Designing a minibinder against a VOC family protein

An aspartate stands on a helix of the target, its negative charge right beside an oily isoleucine and phenylalanine. The target is a VOC family protein from Alphaproteobacteria, and the binder is a 76-residue minibinder that lays two helices across this mixed surface. All structures and outcomes here are computed predictions, and none has been tested by experiment.

Target sequence: MPVRISHFSLLIPDYDIALDFFLSIGFECREDTDLGNGKRWVRIAPPGAQTEILLARAAEDRQSRSIGEQGGGRVWLFLETEDFASDYERLKAANVEFETPPRDEPYGRVVVWKDPWGNRWDLIEYACPDLSGTGN

Starting binder: GKKEEKREALLYTRKIAVKVFQIQLSFAKARAEKAIKENGYVTDKQLKELMDYVKEARRRFEFHVKRINKEIKKLD

The predicted pose of the binder on its target:
Amino acid sequence: MPVRISHFSLLIPDYDIALDFFLSIGFECREDTDLGNGKRWVRIAPPGAQTEILLARAAEDRQSRSIGEQGGGRVWLFLETEDFASDYERLKAANVEFETPPRDEPYGRVVVWKDPWGNRWDLIEYACPDLSGTGN
Amino acid sequence: GKKEEKREALLYTRKIAVKVFQIQLSFAKARAEKAIKENGYVTDKQLKELMDYVKEARRRFEFHVKRINKEIKKLD
């Protein structure tokens, strides 16, 4: 049977506040199911994406202290885009915190931004190698 | 103790609610500014869409803050 990574958990302080943020920057909510006892199954993703984020409300101190720290100080989550300019403008319009201006690297164009909780994200458009023989 | 930890978590959550509301307002402002730069004005349809967005963002923000403040008071 095929195995895939379907979700990554994102620790957040509140389901609805986190949804407000992610919807405002263009994510969609694909499921929001009440599991009882204050727990919800909340799946979000950019439109068309197969891999999803599961919003996980911190329920105790260890989890609360981990909000914004899931990458241990490294860039943790990556948004791959085919239209960097458009997606960068969306993030700018939301006035998210950027660490630096966008830069061009051999592998692609990248900018690091922070979500409201402090996790570091990359917005990245990979360079497309020139492939001889791909005619039009 | 546990009360202090819960209070700190609630205070943090309220701070995030403020930050997210500010983000939503920044988004609305940027869209209005873009319309003005491109067209010289904000159309009636664009204005209504922006005002509805801001009204809903404010409503959700007020709901979050009232709910969180109520939970903080339970710890007093």

Each mutant makes one swap in the incumbent, the best binder so far, and is compared with it.

1. The binder's V20, on its first helix, nestles against the target's I17, D20, F21 and P116. So if I introduce V20T, does predicted binding go down? Yes, it drops steeply, and the mutant has no reliable placement on the target. Threonine is close to valine in shape, so the likely cost is burying a hydroxyl among mostly nonpolar neighbours.

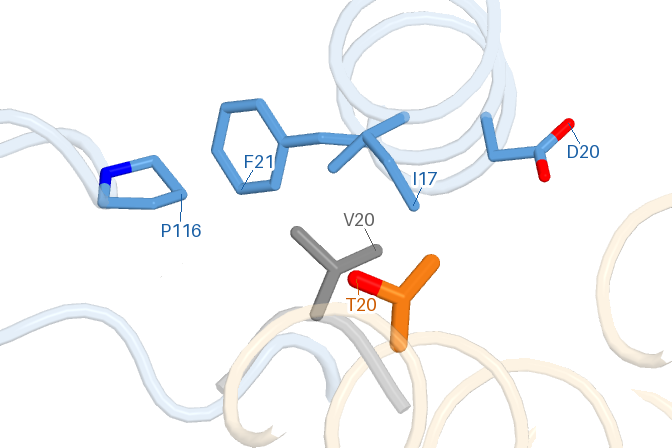
The V20T swap, with the old side chain in gray, the new one in orange, and target residues I17, D20, F21 and P116 in blue. Here and below, any dashes link polar atoms that lie close in one sampled model; some don't hold up in repeat predictions, and the text doesn't count them.

2. On the second helix, the binder's R60 forms a salt bridge with the target's D20. Does R60D improve complementarity at the interface? No, predicted binding worsens. The new aspartate sits close to D20, so an attraction has probably turned into a repulsion between like charges.

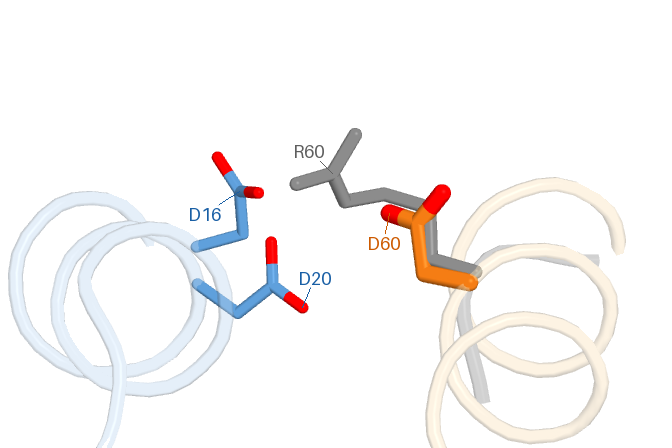
R60D beside target residues D16 and D20.

3. The binder's S26, on the first helix, rests against N95 in a target loop. Assuming the S26F mutant were built, would it beat the incumbent? Probably not; it is predicted to fall far short. The ring touches the target's A93 as well as N95, but the binder's neighbouring F27 loses contact with the target's A94. The added bulk may nudge this stretch of helix out of position.

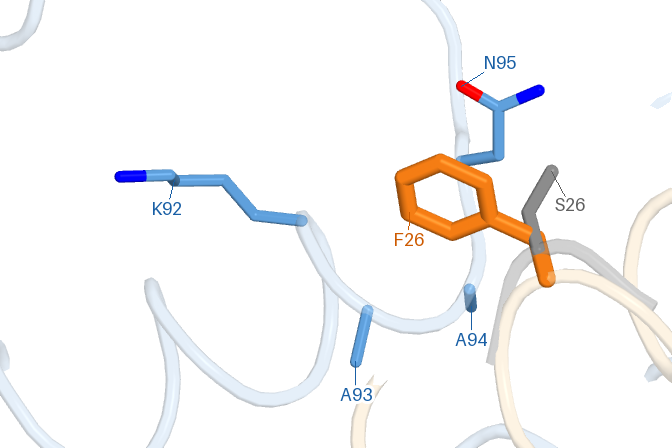
S26F with target residues K92, A93, A94 and N95.

4. V20L places a leucine where the binder's valine meets the target's I17, D20, F21 and P116. Would this mutant be preferred for engaging the target? No, the incumbent is predicted to bind far better. No dependable bound arrangement emerges. Leucine is nonpolar but longer and differently branched, which suggests that shape matters here along with oiliness.

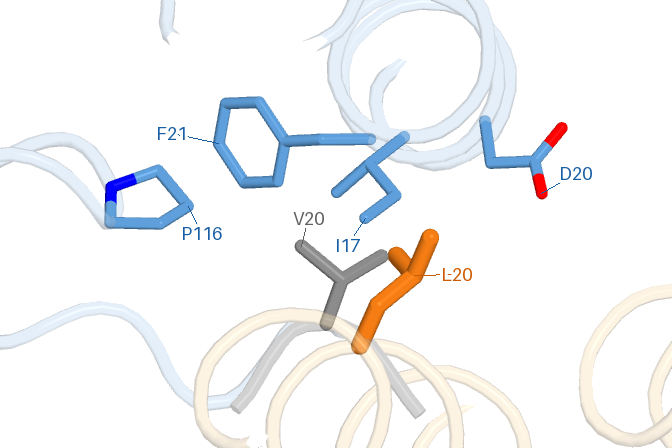
V20L among target residues I17, D20, F21 and P116.

5. The binder's T13, on the first helix, leans on the target's loop residue P13. If I introduce T13V, does predicted binding go down? Yes, it drops. Valine keeps the P13 contact and also touches the target's D14, so the contacts alone do not explain the loss. Perhaps a hydroxyl suits this acidic neighbourhood better than a methyl does.

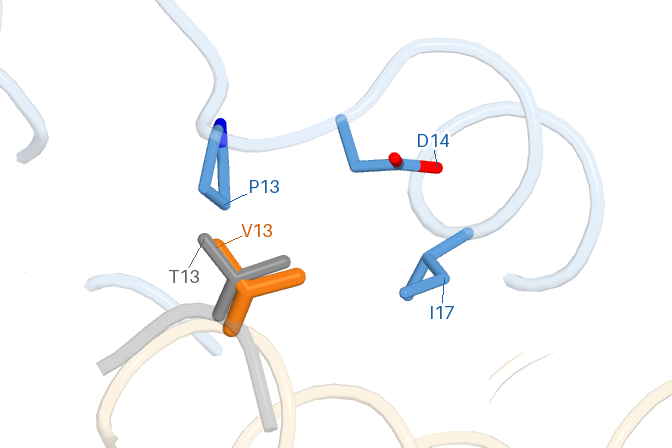
T13V near target residues P13, D14 and I17.

6. Next door, the binder's Y12 also lies against the target's P13. Does Y12H improve the fit? No, predicted binding worsens greatly, and the binder's position becomes uncertain. Aromatic rings often stack well on proline, and the smaller, more polar histidine may be a poor substitute for tyrosine.

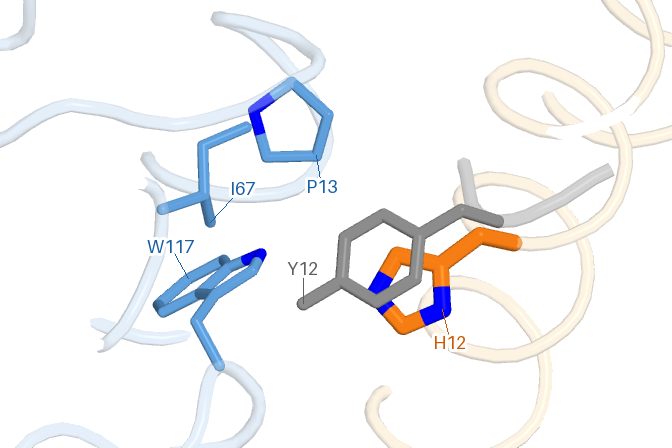
Y12H with target residues P13, I67 and W117.

7. S26L puts a branched, oily side chain where the binder's serine touches the target's N95. If this mutant were built, would it outdo the incumbent? Probably not; its computed binding is far worse. There is no trustworthy complex to inspect, but as with phenylalanine, crowding is a plausible cause.

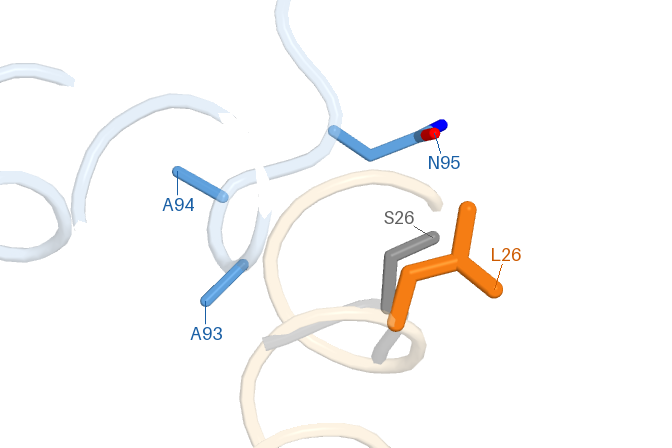
S26L beside target residues A93, A94 and N95.

8. Y12V trades the binder's ring on the target's P13 for a compact nonpolar group. Would this mutant be preferred over the incumbent? No, the incumbent is expected to bind far better. The mutant cannot be placed with any certainty. Valine may lack the necessary reach, and its branching next to the backbone is also less favourable in a helix.

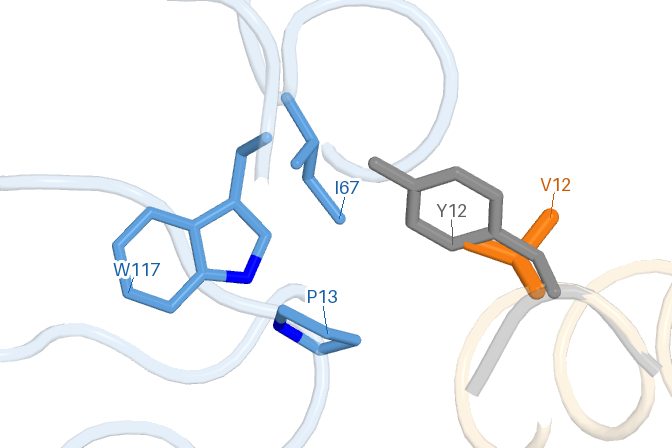
Y12V laid onto the earlier design's pose, with target residues P13, I67 and W117.

9. The binder's H64, on the second helix, lies against the target's D16 and I17 and hydrogen bonds to its D20. So if I introduce H64Y, does predicted binding go down? No, it goes up, and this mutant becomes the incumbent. Tyrosine keeps those interactions and also presses against D20. Elsewhere, the binder's R67 gains a salt bridge to the target's D16, while the binder's F27 slips off the target's A94. The larger ring probably covers the target helix more fully while still offering a hydrogen bond donor.

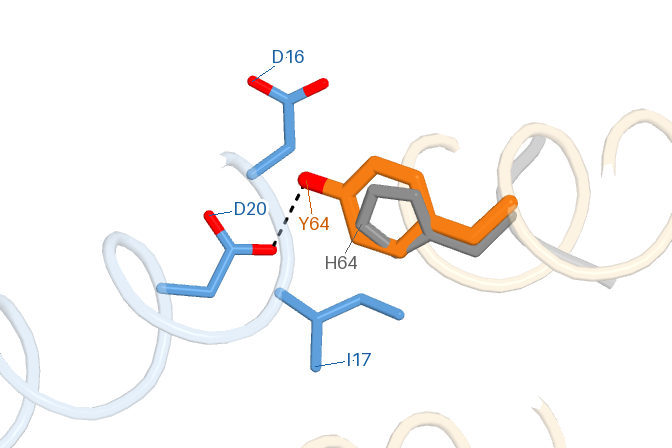
H64Y against target residues D16, I17 and D20.

10. The binder's Y64 now spans the target's D16, I17 and D20, hydrogen bonding to the last. Does Y64V improve complementarity? No, modelled binding becomes much worse. Valine reaches only I17, and a new salt bridge from the binder's R60 to the target's D16 does not make up the difference. Losing both the broad ring and its hydrogen bond is the likely reason.

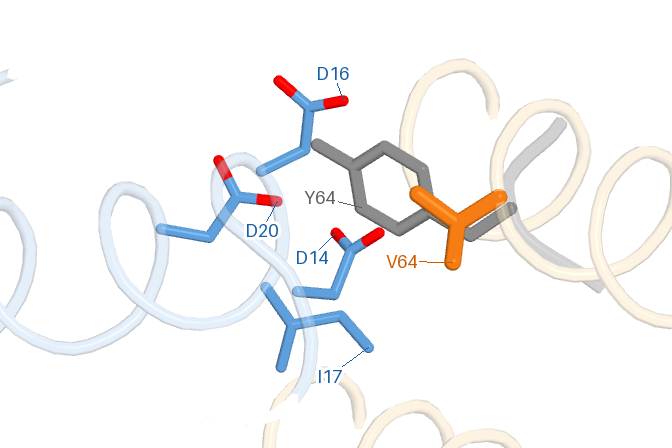
Y64V with target residues D14, D16, I17 and D20.

11. On the first helix, the binder's F27 rests on the target's A93, and their backbones share a hydrogen bond. Assuming the F27I mutant were built, would it beat the incumbent? Most likely, yes; predicted binding improves, and the swap is carried forward with H64Y. Isoleucine keeps the backbone bond and settles against the target's S24 and A94. The binder's Q24 gains hydrogen bonds to the target's D20 and S24, and its Y64 bonds to the backbone of target D16, although its V20 leaves target P116. The smaller side chain may let the helices seat more snugly.

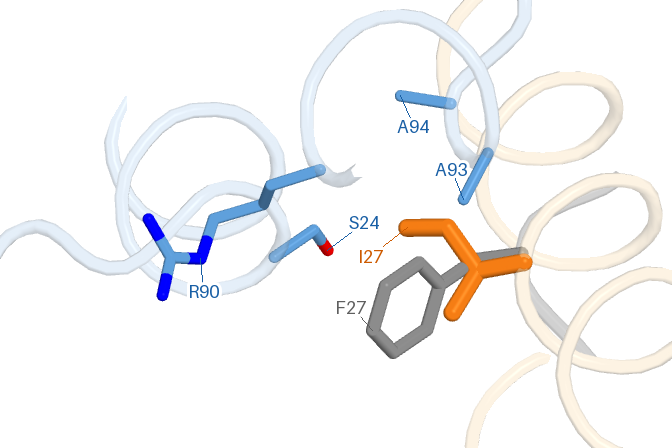
F27I among target residues S24, R90, A93 and A94.

12. In the new incumbent, the binder's T13 touches the target's P13 and D14. Would the T13I mutant be preferred for engaging the target? No, the incumbent is predicted to bind far better, and the mutant finds no convincing seat. Like valine, isoleucine removes the hydroxyl, and its extra bulk may explain the heavier penalty.

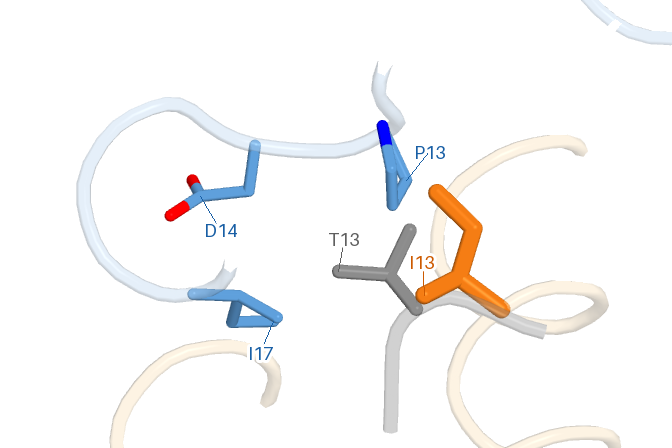
T13I near target residues P13, D14 and I17.

13. The binder's Y12 now contacts the target's P13, I67 and W117. If I introduce Y12M, does predicted binding go down? No, it holds about steady, and the incumbent stays. Methionine makes no consistent contact with the target, so the contacts do not explain why it is tolerated. A ring is apparently dispensable in this background; methionine may simply support the helix better than histidine or valine did.

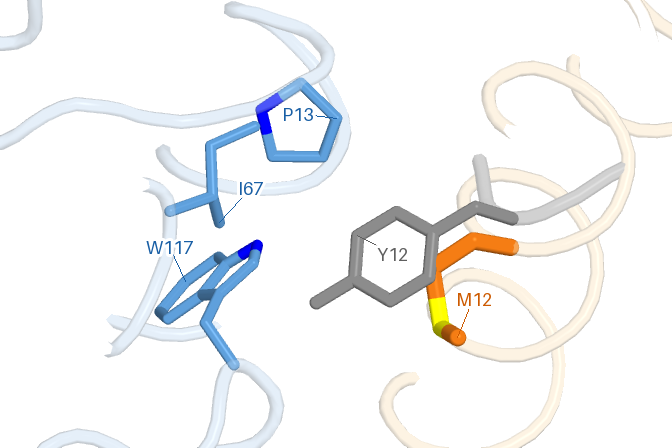
Y12M with target residues P13, I67 and W117.

14. The binder's Y64 covers the target's D16, I17 and D20, hydrogen bonding to D20 and the backbone of D16. Does going back with Y64H improve the interface? No, predicted binding is essentially unchanged, so tyrosine stays. Histidine still touches D16 and I17 and bonds to D20, but the backbone bond goes, as does the bond from the binder's Q24 to D20. Tyrosine's earlier advantage seems to fade once the binder carries I27, a reminder that a swap's value can depend on its background.

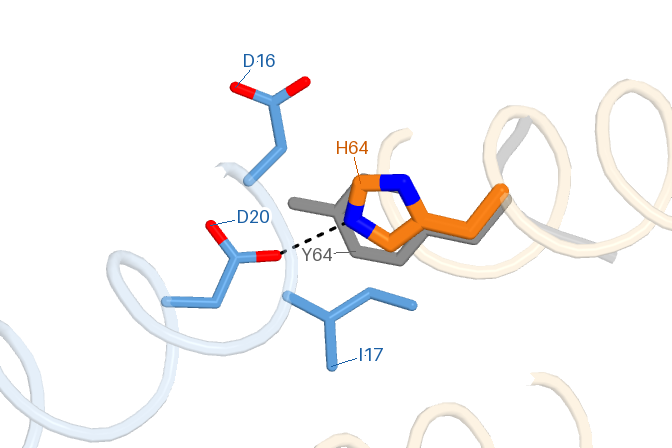
Y64H against target residues D16, I17 and D20.

15. The binder's S26 now hydrogen bonds to the backbone of the target's A93. Supposing the S26T mutant were built, would it beat the incumbent? Probably not; it is predicted to trail far behind, with no well-defined way of binding. Threonine keeps the hydroxyl, so even one added methyl appears to be too much here.

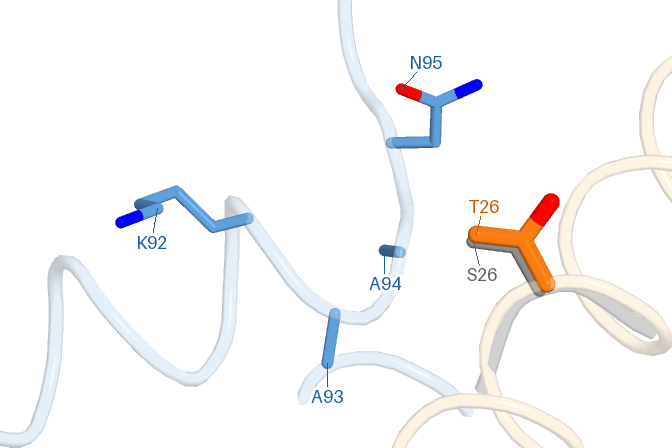
S26T laid onto the earlier design's pose, with target residues K92, A93, A94 and N95.

16. T13W sets a broad aromatic ring where the binder's threonine meets the target's P13 and D14. Would this mutant be preferred? No, the incumbent's computed binding is far better. Where the mutant would sit is unclear, but tryptophan is probably too large to fit against this loop.

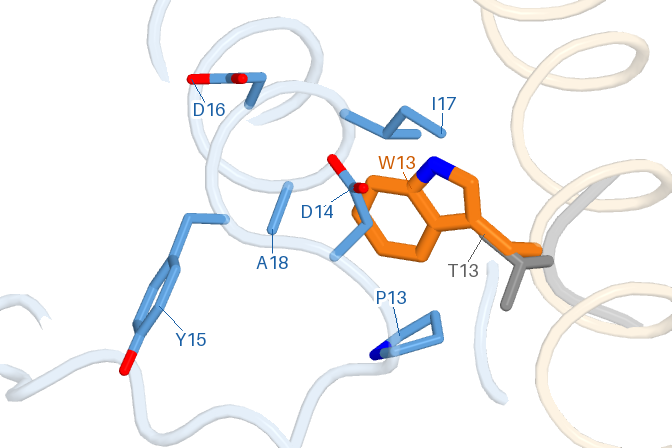
T13W with target residues P13, D14, Y15, D16, I17 and A18.

The best design overall carries H64Y and F27I. Its interface is confidently modelled, and it is predicted to bind far better than the starting binder.

Final binder: GKKEEKREALLYTRKIAVKVFQIQLSIAKARAEKAIKENGYVTDKQLKELMDYVKEARRRFEFYVKRINKEIKKLD

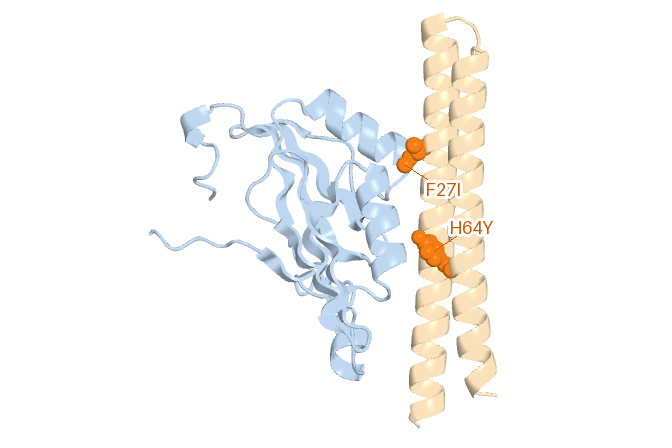
The final complex, with the target in pale blue, the binder in pale orange, and the side chains changed by F27I and H64Y as orange spheres.

What this target wants, according to the predictions, is a closely fitted nonpolar stripe bordered by partners for its aspartates. On the binder's first helix, I16, A17, V20 and I23 cover the target's P13, I17, F21, A94, P116 and W117. Of these binder positions only 20 was varied, and valine is strongly favoured over polar threonine or longer leucine. Along the same helix, the predictions favour isoleucine over phenylalanine at 27, threonine at 13, serine at 26, and tyrosine or methionine at 12.

On the second helix, they favour arginine at 60 and a hydrogen-bonding ring at 64, both facing the target's D20. That ring can be tyrosine or, alongside I27, histidine. They disfavour a negative charge at binder position 60, a short nonpolar side chain at 64, histidine or valine at 12, oilier or larger residues at 13, and any added bulk at 26.